# A minibinder against a DUF1697 domain-containing protein from Rhodobacterales

Target sequence: MMRWIVLLRAVNVGGHGKTPMAELRRALAEAGAQDVATYIQSGNIVMDHPAEDPDAVAAHVSDVIETQFGHRPPALAFTPSEIAAILEANPYSGPQAEYEPKFVTFHLFRAIPAPDAVEALSPRAYPGEEVTLGTQCLYHWPPKGMGVSKLAPIVPKALGVTTTARNLNSMQRILALA

Starting binder: MFDEIKQQVRNAAADVTGPPKAFADFLIDLLEDVDFEKLYEKLNEEAAKSDDQGKFDQLAFLLQNAEELYYEYRHQ

Backbone model:
Amino acid sequence: MMRWIVLLRAVNVGGHGKTPMAELRRALAEAGAQDVATYIQSGNIVMDHPAEDPDAVAAHVSDVIETQFGHRPPALAFTPSEIAAILEANPYSGPQAEYEPKFVTFHLFRAIPAPDAVEALSPRAYPGEEVTLGTQCLYHWPPKGMGVSKLAPIVPKALGVTTTARNLNSMQRILALA
Amino acid sequence: MFDEIKQQVRNAAADVTGPPKAFADFLIDLLEDVDFEKLYEKLNEEAAKSDDQGKFDQLAFLLQNAEELYYEYRHQ
Repeated sequence: MMRWIVLLRAVNVGGHGKTPMAELRRALAEAGAQDVATYIQSGNIVMDHPAEDPDAVAAHVSDVIETQFGHRPPALAFTPSEIAAILEANPYSGPQAEYEPKFVTFHLFRAIPAPDAVEALSPRAYPGEEVTLGTQCLYHWPPKGMGVSKLAPIVPKALGVTTTARNLNSMQRILALA
Repeated sequence: MFDEIKQQVRNAAADVTGPPKAFADFLIDLLEDVDFEKLYEKLNEEAAKSDDQGKFDQLAFLLQNAEELYYEYRHQ
């Protein structure tokens, strides 16, 4: 049994169903997961599962959702150590600048992203908006908020891989739950 | 409690029409009397009608931020 953090993409292309978190927790437990917890309705799952492959864990969660609810949201799975490392590497932290935690954005992925992703994104940045490509995350600082960001809608396409986004507050809450 | 997030949603929807605009309007309206299950249901309904997945990812992120804020308010 290993502890897993599984993050759903909130947008479910091709599906119209709900994913009620209480029913999902029960379905995951019935499918062999242990100590299943969720944080808010946006698909933040922590659980013990015997698989050691994060892609297998993510696929398992998507399979359970498909069986129970009739749709299949993309999912990414991480160990708590991986999420902790992603948080530690966040360049938009520390004492020099006031980084609003609800604005600091983590675009998470597992597959190898397009090597020119930052180059594709940078022309769309407004003054002061920054991105930094890390190993499993594109770190994103939108100082005027995400609503005015013109690069935010193109992040998944620019990366070219399955991606889901959380703000810093959510990342910390999810890790604390794990 | 959601004034800033509503403004961000308005900003994201400023230049869009069709399903992204319809969801943005629904989101702003329902944040007055919050029901997140209904909001996520509507998000997915409108996203299924649209090729603009990036705009829906942006709006979904803002919805997630609103839910996080509401959770903090309720559990403090």

All structures and binding effects described here are computed; none has been measured.

## Helix 4 and its flanking helices

The first variant makes two edits to the starting binder, our initial template: Glu37→Arg and Glu67→Asp. Glu37 grazes the target's Gln41, while Glu67 rests on Ile40 and Gln41 and hydrogen-bonds to the latter's backbone. The variant is a far poorer predicted binder, with no reliable placement. Repulsion between Arg37 and the target's nearby Lys18 may contribute.

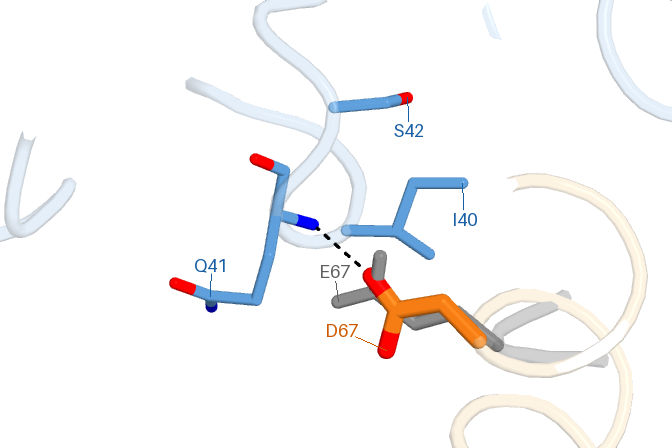
Glu67→Asp beside the target's Ile40, Gln41 and Ser42, with the old side chain gray, the new one orange and target residues blue. Each close-up shows one of several predicted models, with close polar atoms joined by dashes; the text goes by what most predictions agree on, which may be fewer bonds.

Next come Gln8→Asn, Phe61→Met and Gln64→Phe. Gln8 hydrogen-bonds to the target backbone at Met146 and Gly147, and Gln64 at Ala165. Phe61 lies against the target's Thr105, Met146 and Ala165 to Asn167. This variant comes out far behind in the prediction, and its pose is uncertain. Losing a broad ring and altering two backbone-binding amides could each be costly.

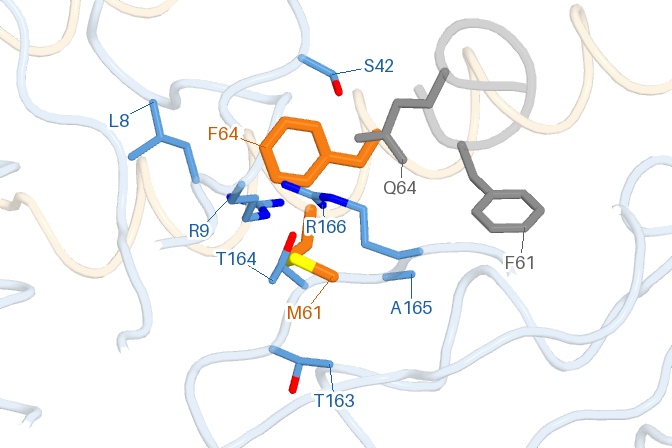
Gln64→Phe and Phe61→Met laid onto the template's pose, near the target's Arg9, Ser42, Ala165 and Arg166.

Tyr40→Glu removes a ring from the target's Gln41 and Ser42, and the accompanying Asp57→Val removes the salt bridge to its Arg9. The result is a poorer predicted binder that cannot be docked convincingly. Plausibly, glutamate offers too little packing surface and valine leaves the arginine unpaired.

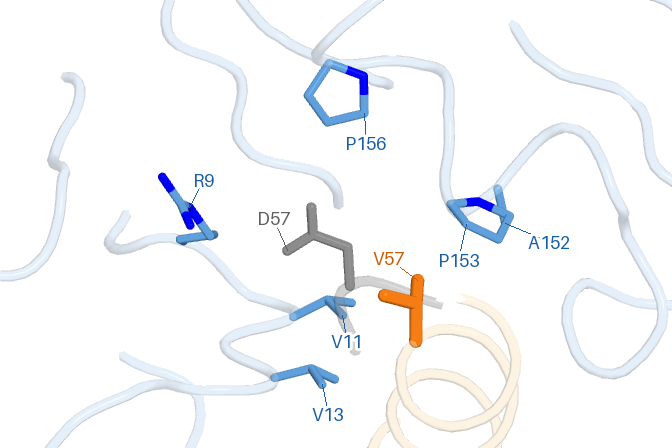
Asp57→Val near the target's Arg9, Val11 and Pro153.

Glu4→Phe is paired with Phe61→Asp. Glu4 forms a salt bridge with the target's Lys102 and touches Phe103; Phe61 covers the patch around its Met146. The pair falls far behind in the prediction, without a dependable pose. An ion pair is forfeited, and burying a carboxylate in place of the ring is probably expensive.

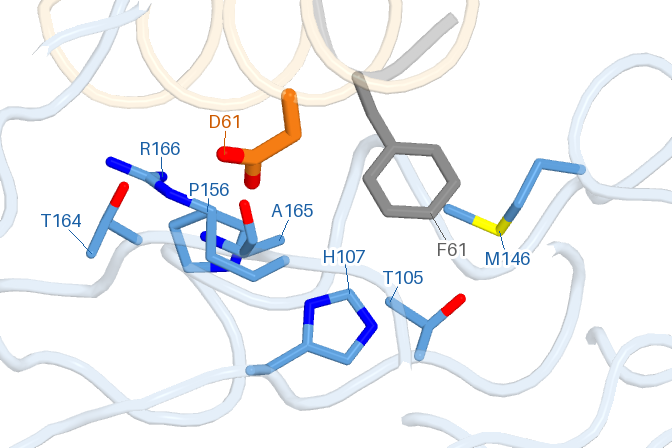
Phe61→Asp laid onto the template's pose, among the target's Thr105, Met146, Ala165 and Arg166.

Another variant combines Glu45→Asp, Glu68→Lys and Tyr71→Phe. Glu45 has no lasting contact, Glu68 hydrogen-bonds to the target's Asn167 and Ser170, and Tyr71 leans on its Tyr39 and Ile40. This is a poorer predicted binder, with no trustworthy pose. I suspect Lys68, which cannot accept hydrogen bonds and brings positive charge near the target's Arg173.

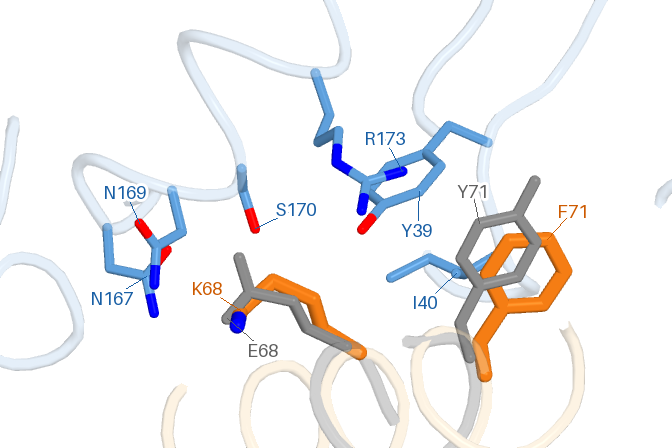
Glu68→Lys and Tyr71→Phe by the target's Tyr39, Ile40, Asn167, Ser170 and Arg173.

## Helices 3 and 4 around the target's Gln41 and Ser42

Glu37→Leu and Leu69→Glu alter two peripheral residues: Glu37 only brushes the target's Gln41, and Leu69 has no steady partner. The variant comes out ahead in the prediction and becomes the template. Leu37 now packs against the target's Lys18, Pro20 and Gln41, while Glu69 makes no stable contact. The added packing may help, but so might the new charge.

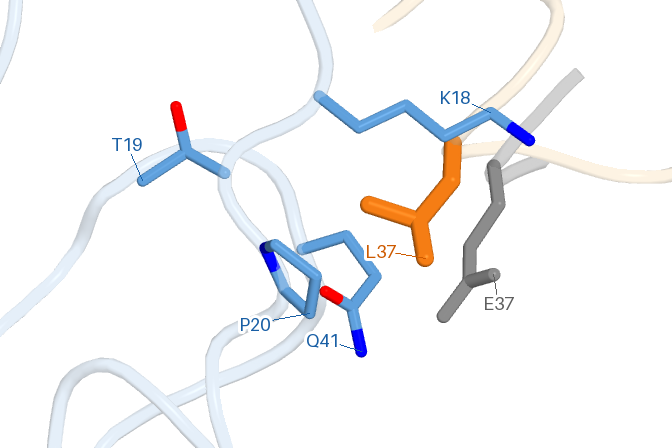
Glu37→Leu beside the target's Lys18, Pro20 and Gln41.

On this template, Tyr40→His changes the ring touching the target's Ala10, Gln41 and Ser42, and Ala60→Leu enlarges a residue that skims Ala10 and Val11. A poorer predicted binder results. His40 gains a hydrogen bond to the target's Ser42 but leaves Ala10, which Leu60 now contacts. The binder's Leu43 and Asn44 also lose Ala10, so the bulkier leucine may be displacing helix 3.

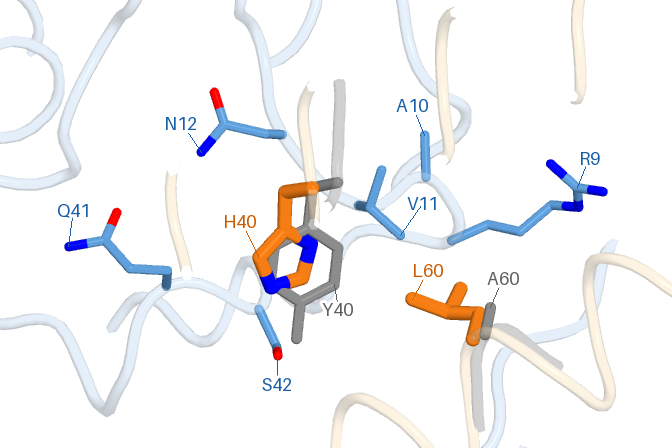
Tyr40→His and Ala60→Leu near the target's Ala10, Val11, Gln41 and Ser42.

Leu37→Thr, Gln64→Asn and Glu68→Phe follow. Leu37 covers the target's Lys18, Pro20 and Gln41, Gln64 reaches its Ala165 backbone, and Glu68 bonds to Asn167 and the Ser170 backbone. The variant comes out behind in the prediction. Thr37 hydrogen-bonds to Gln41 but gives up the packing, and Asn64 merely touches Ser42. Phe68 spreads over Tyr39, Asn169, Ser170 and Arg173, which apparently cannot make up for the lost interactions.

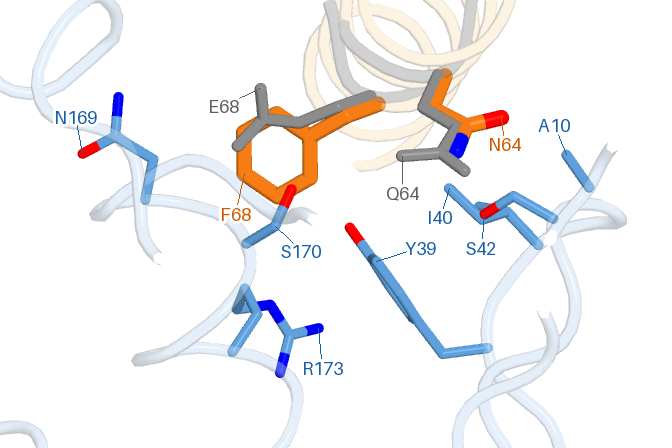
Glu68→Phe and Gln64→Asn by the target's Tyr39, Ser42, Asn169, Ser170 and Arg173.

Tyr40→Trp and Lys55→Trp introduce two large rings. Tyr40 sits on the target's Ala10, Gln41 and Ser42, whereas Lys55 hardly reaches its Pro153. This is a much poorer predicted binder, with no settled pose. Taken with the glutamate and histidine variants, it suggests that tyrosine fits position 40 particularly well, though each carried a second edit.

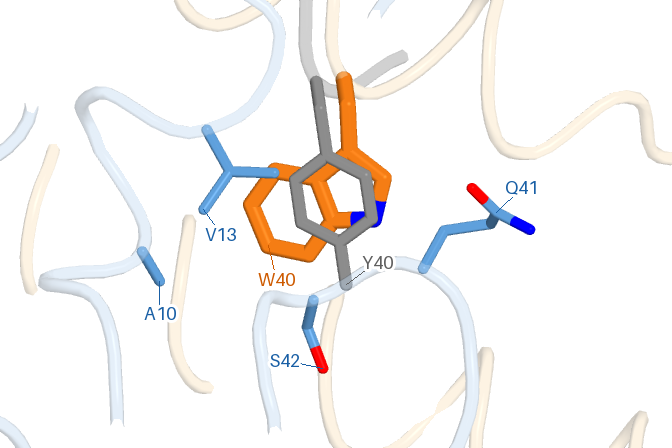
Tyr40→Trp near the target's Ala10, Val13, Gln41 and Ser42.

Leu37→Glu restores the original residue at the target's Lys18, Pro20 and Gln41, while Glu67→Asp shortens the acid that touches Ile40 and bonds to the Gln41 and Ser42 backbone. The combination is a better predicted binder and is the new template. Glu37 keeps the Lys18 and Pro20 contacts, Asp67 keeps Ile40 and the Gln41 bond, and the binder's Phe36 gains Gln41. The shorter acid may let the helices settle differently. Asp67 is evidently tolerated, which points toward Arg37 as the first variant's problem, although the templates differ.

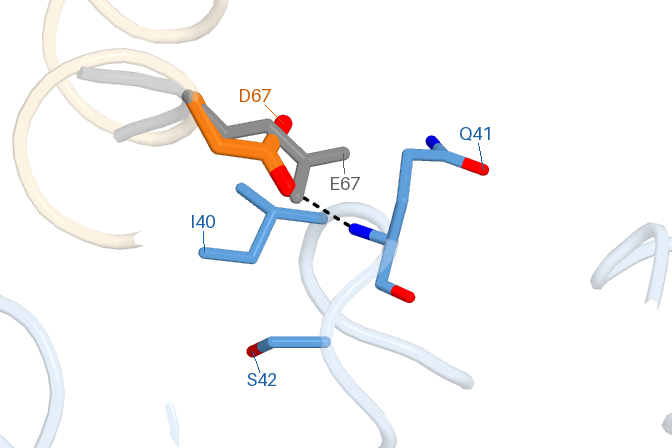
Glu67→Asp against the target's Ile40, Gln41 and Ser42.

## Contacts with the target's Arg9 loop

The edits Pro20→Leu, Glu41→Ala and Leu43→Gly are made together. Pro20, in helix 2, has no regular contact; Glu41 touches the target's Gly17, and Leu43 its Val11. The prediction puts this variant ahead, and it takes over as the template. Ala41 just grazes the target's Gly15, and Leu20 and Gly43 have no steady contacts. Elsewhere, the binder's Tyr40 gains Asn12 and Phe56 gains Ala10, while Gln64 loses its Ala165 bond. Smaller side chains may give the loop room, but the contacts offer no clear explanation.

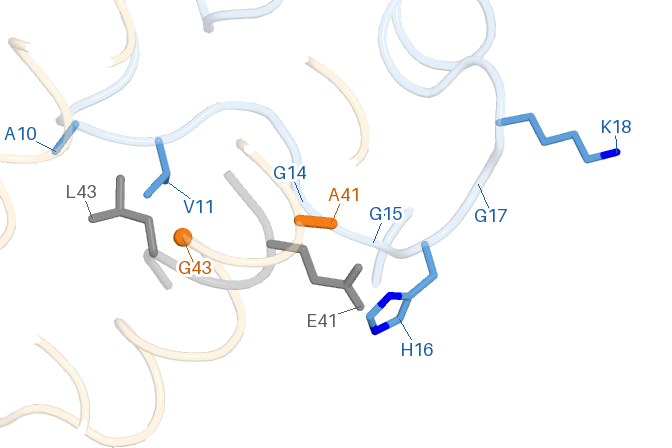
Glu41→Ala and Leu43→Gly beside the target's Ala10, Val11 and Gly14 to Lys18.

Gln8→Ile and Asp57→Leu replace the binder's links to the target's Met146–Gly147 backbone and to Arg9. The variant is a far poorer predicted binder and finds no convincing pose. Neither aliphatic side chain can hydrogen-bond, and Asp57→Val was also part of a losing variant, so these sites probably need polar partners.

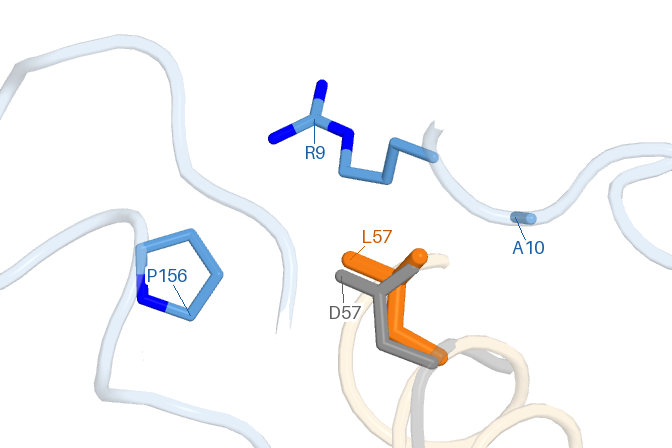
Asp57→Leu near the target's Arg9, Ala10 and Pro156.

Asn44→Asp is combined with Glu68→Ile. Asn44 hydrogen-bonds to the target's Asn12 and touches Val11 and Gly14; Glu68 holds its Asn167 and Ser170. The pair lands well behind in the prediction. Asp44 barely reaches Gly14, Ile68 rests on Ile40 and Ser170 without hydrogen bonds, and helix 3 shifts its contacts. Like lysine and phenylalanine, isoleucine lacks the acceptor that position 68 seems to need.

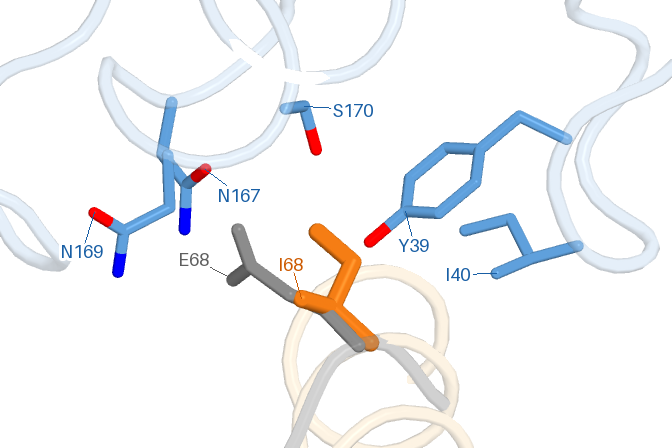
Glu68→Ile among the target's Tyr39, Ile40, Asn167, Asn169 and Ser170.

## Helices 1 and 4 at the target's Lys102 and Ile40

Glu4→Arg reverses the charge paired with the target's Lys102, and Asp67→Glu lengthens the acid on its Ile40 and Gln41. This variant is a poorer predicted binder. Arg4 still touches Phe103 but loses the salt bridge, while Glu67 keeps the same contacts. The charge reversal is a likely cause, though the longer acid may contribute.

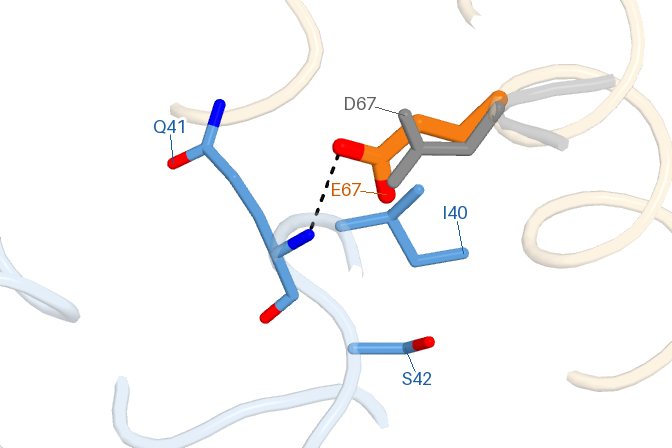
Asp67→Glu beside the target's Ile40, Gln41 and Ser42.

Glu4→Ala, Asn65→Thr and Asp67→Met change the residues bonded to the target's Lys102, Asn167 and Gln41 backbone, respectively. The variant comes out far behind in the prediction, and its placement is unreliable. Disturbing three polar anchors at once is probably too much.

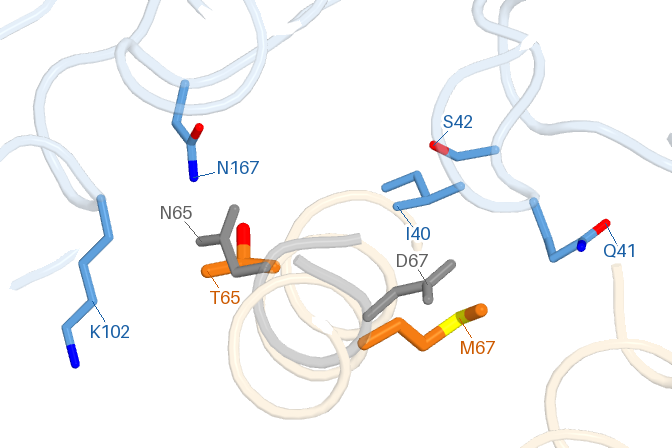
Asp67→Met and Asn65→Thr near the target's Ile40, Gln41, Lys102 and Asn167.

## What this target wants from a binder

The best design carries Pro20→Leu, Glu41→Ala, Leu43→Gly, Glu67→Asp and Leu69→Glu. It is a far better predicted binder than the start, with a confidently modelled interface in which Glu69 now forms a salt bridge with the target's Lys102.

Final binder: MFDEIKQQVRNAAADVTGPLKAFADFLIDLLEDVDFEKLYAKGNEEAAKSDDQGKFDQLAFLLQNADEEYYEYRHQ

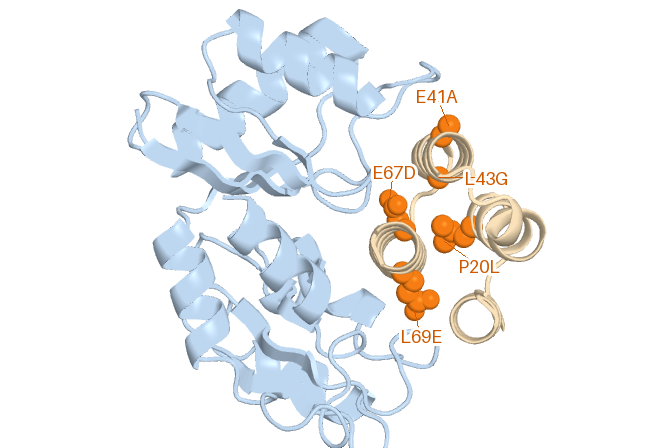
The final complex, with the target pale blue, the binder pale orange and side chains that differ from the start as orange spheres.

Edits always came in groups, so preferences at single positions are inferences. The predictions favor binder acids facing the target's basic residues: Glu4 and Glu69 at Lys102, Asp57 at Arg9 and the never-edited Glu72 at Arg173. They favor Phe61 on the patch around the target's Met146, and Tyr40 over its Gln41 and Ser42.

The modelled hydrogen bonds call for polar side chains of the right reach: Gln8 and the unedited Gln58 to the target's Met146–Gly147 backbone, Asn44 to its Asn12, Gln64 to Ser42, Asp67 to the Gln41 backbone, and Asn65 and Glu68 to Asn167. Small residues appear to suit binder positions 41, 43 and 60.

The predictions argue against positive charge at binder positions 4, 37 and 68, against replacing the rings at 40 and 61, and against trading polar anchors for hydrophobic bulk.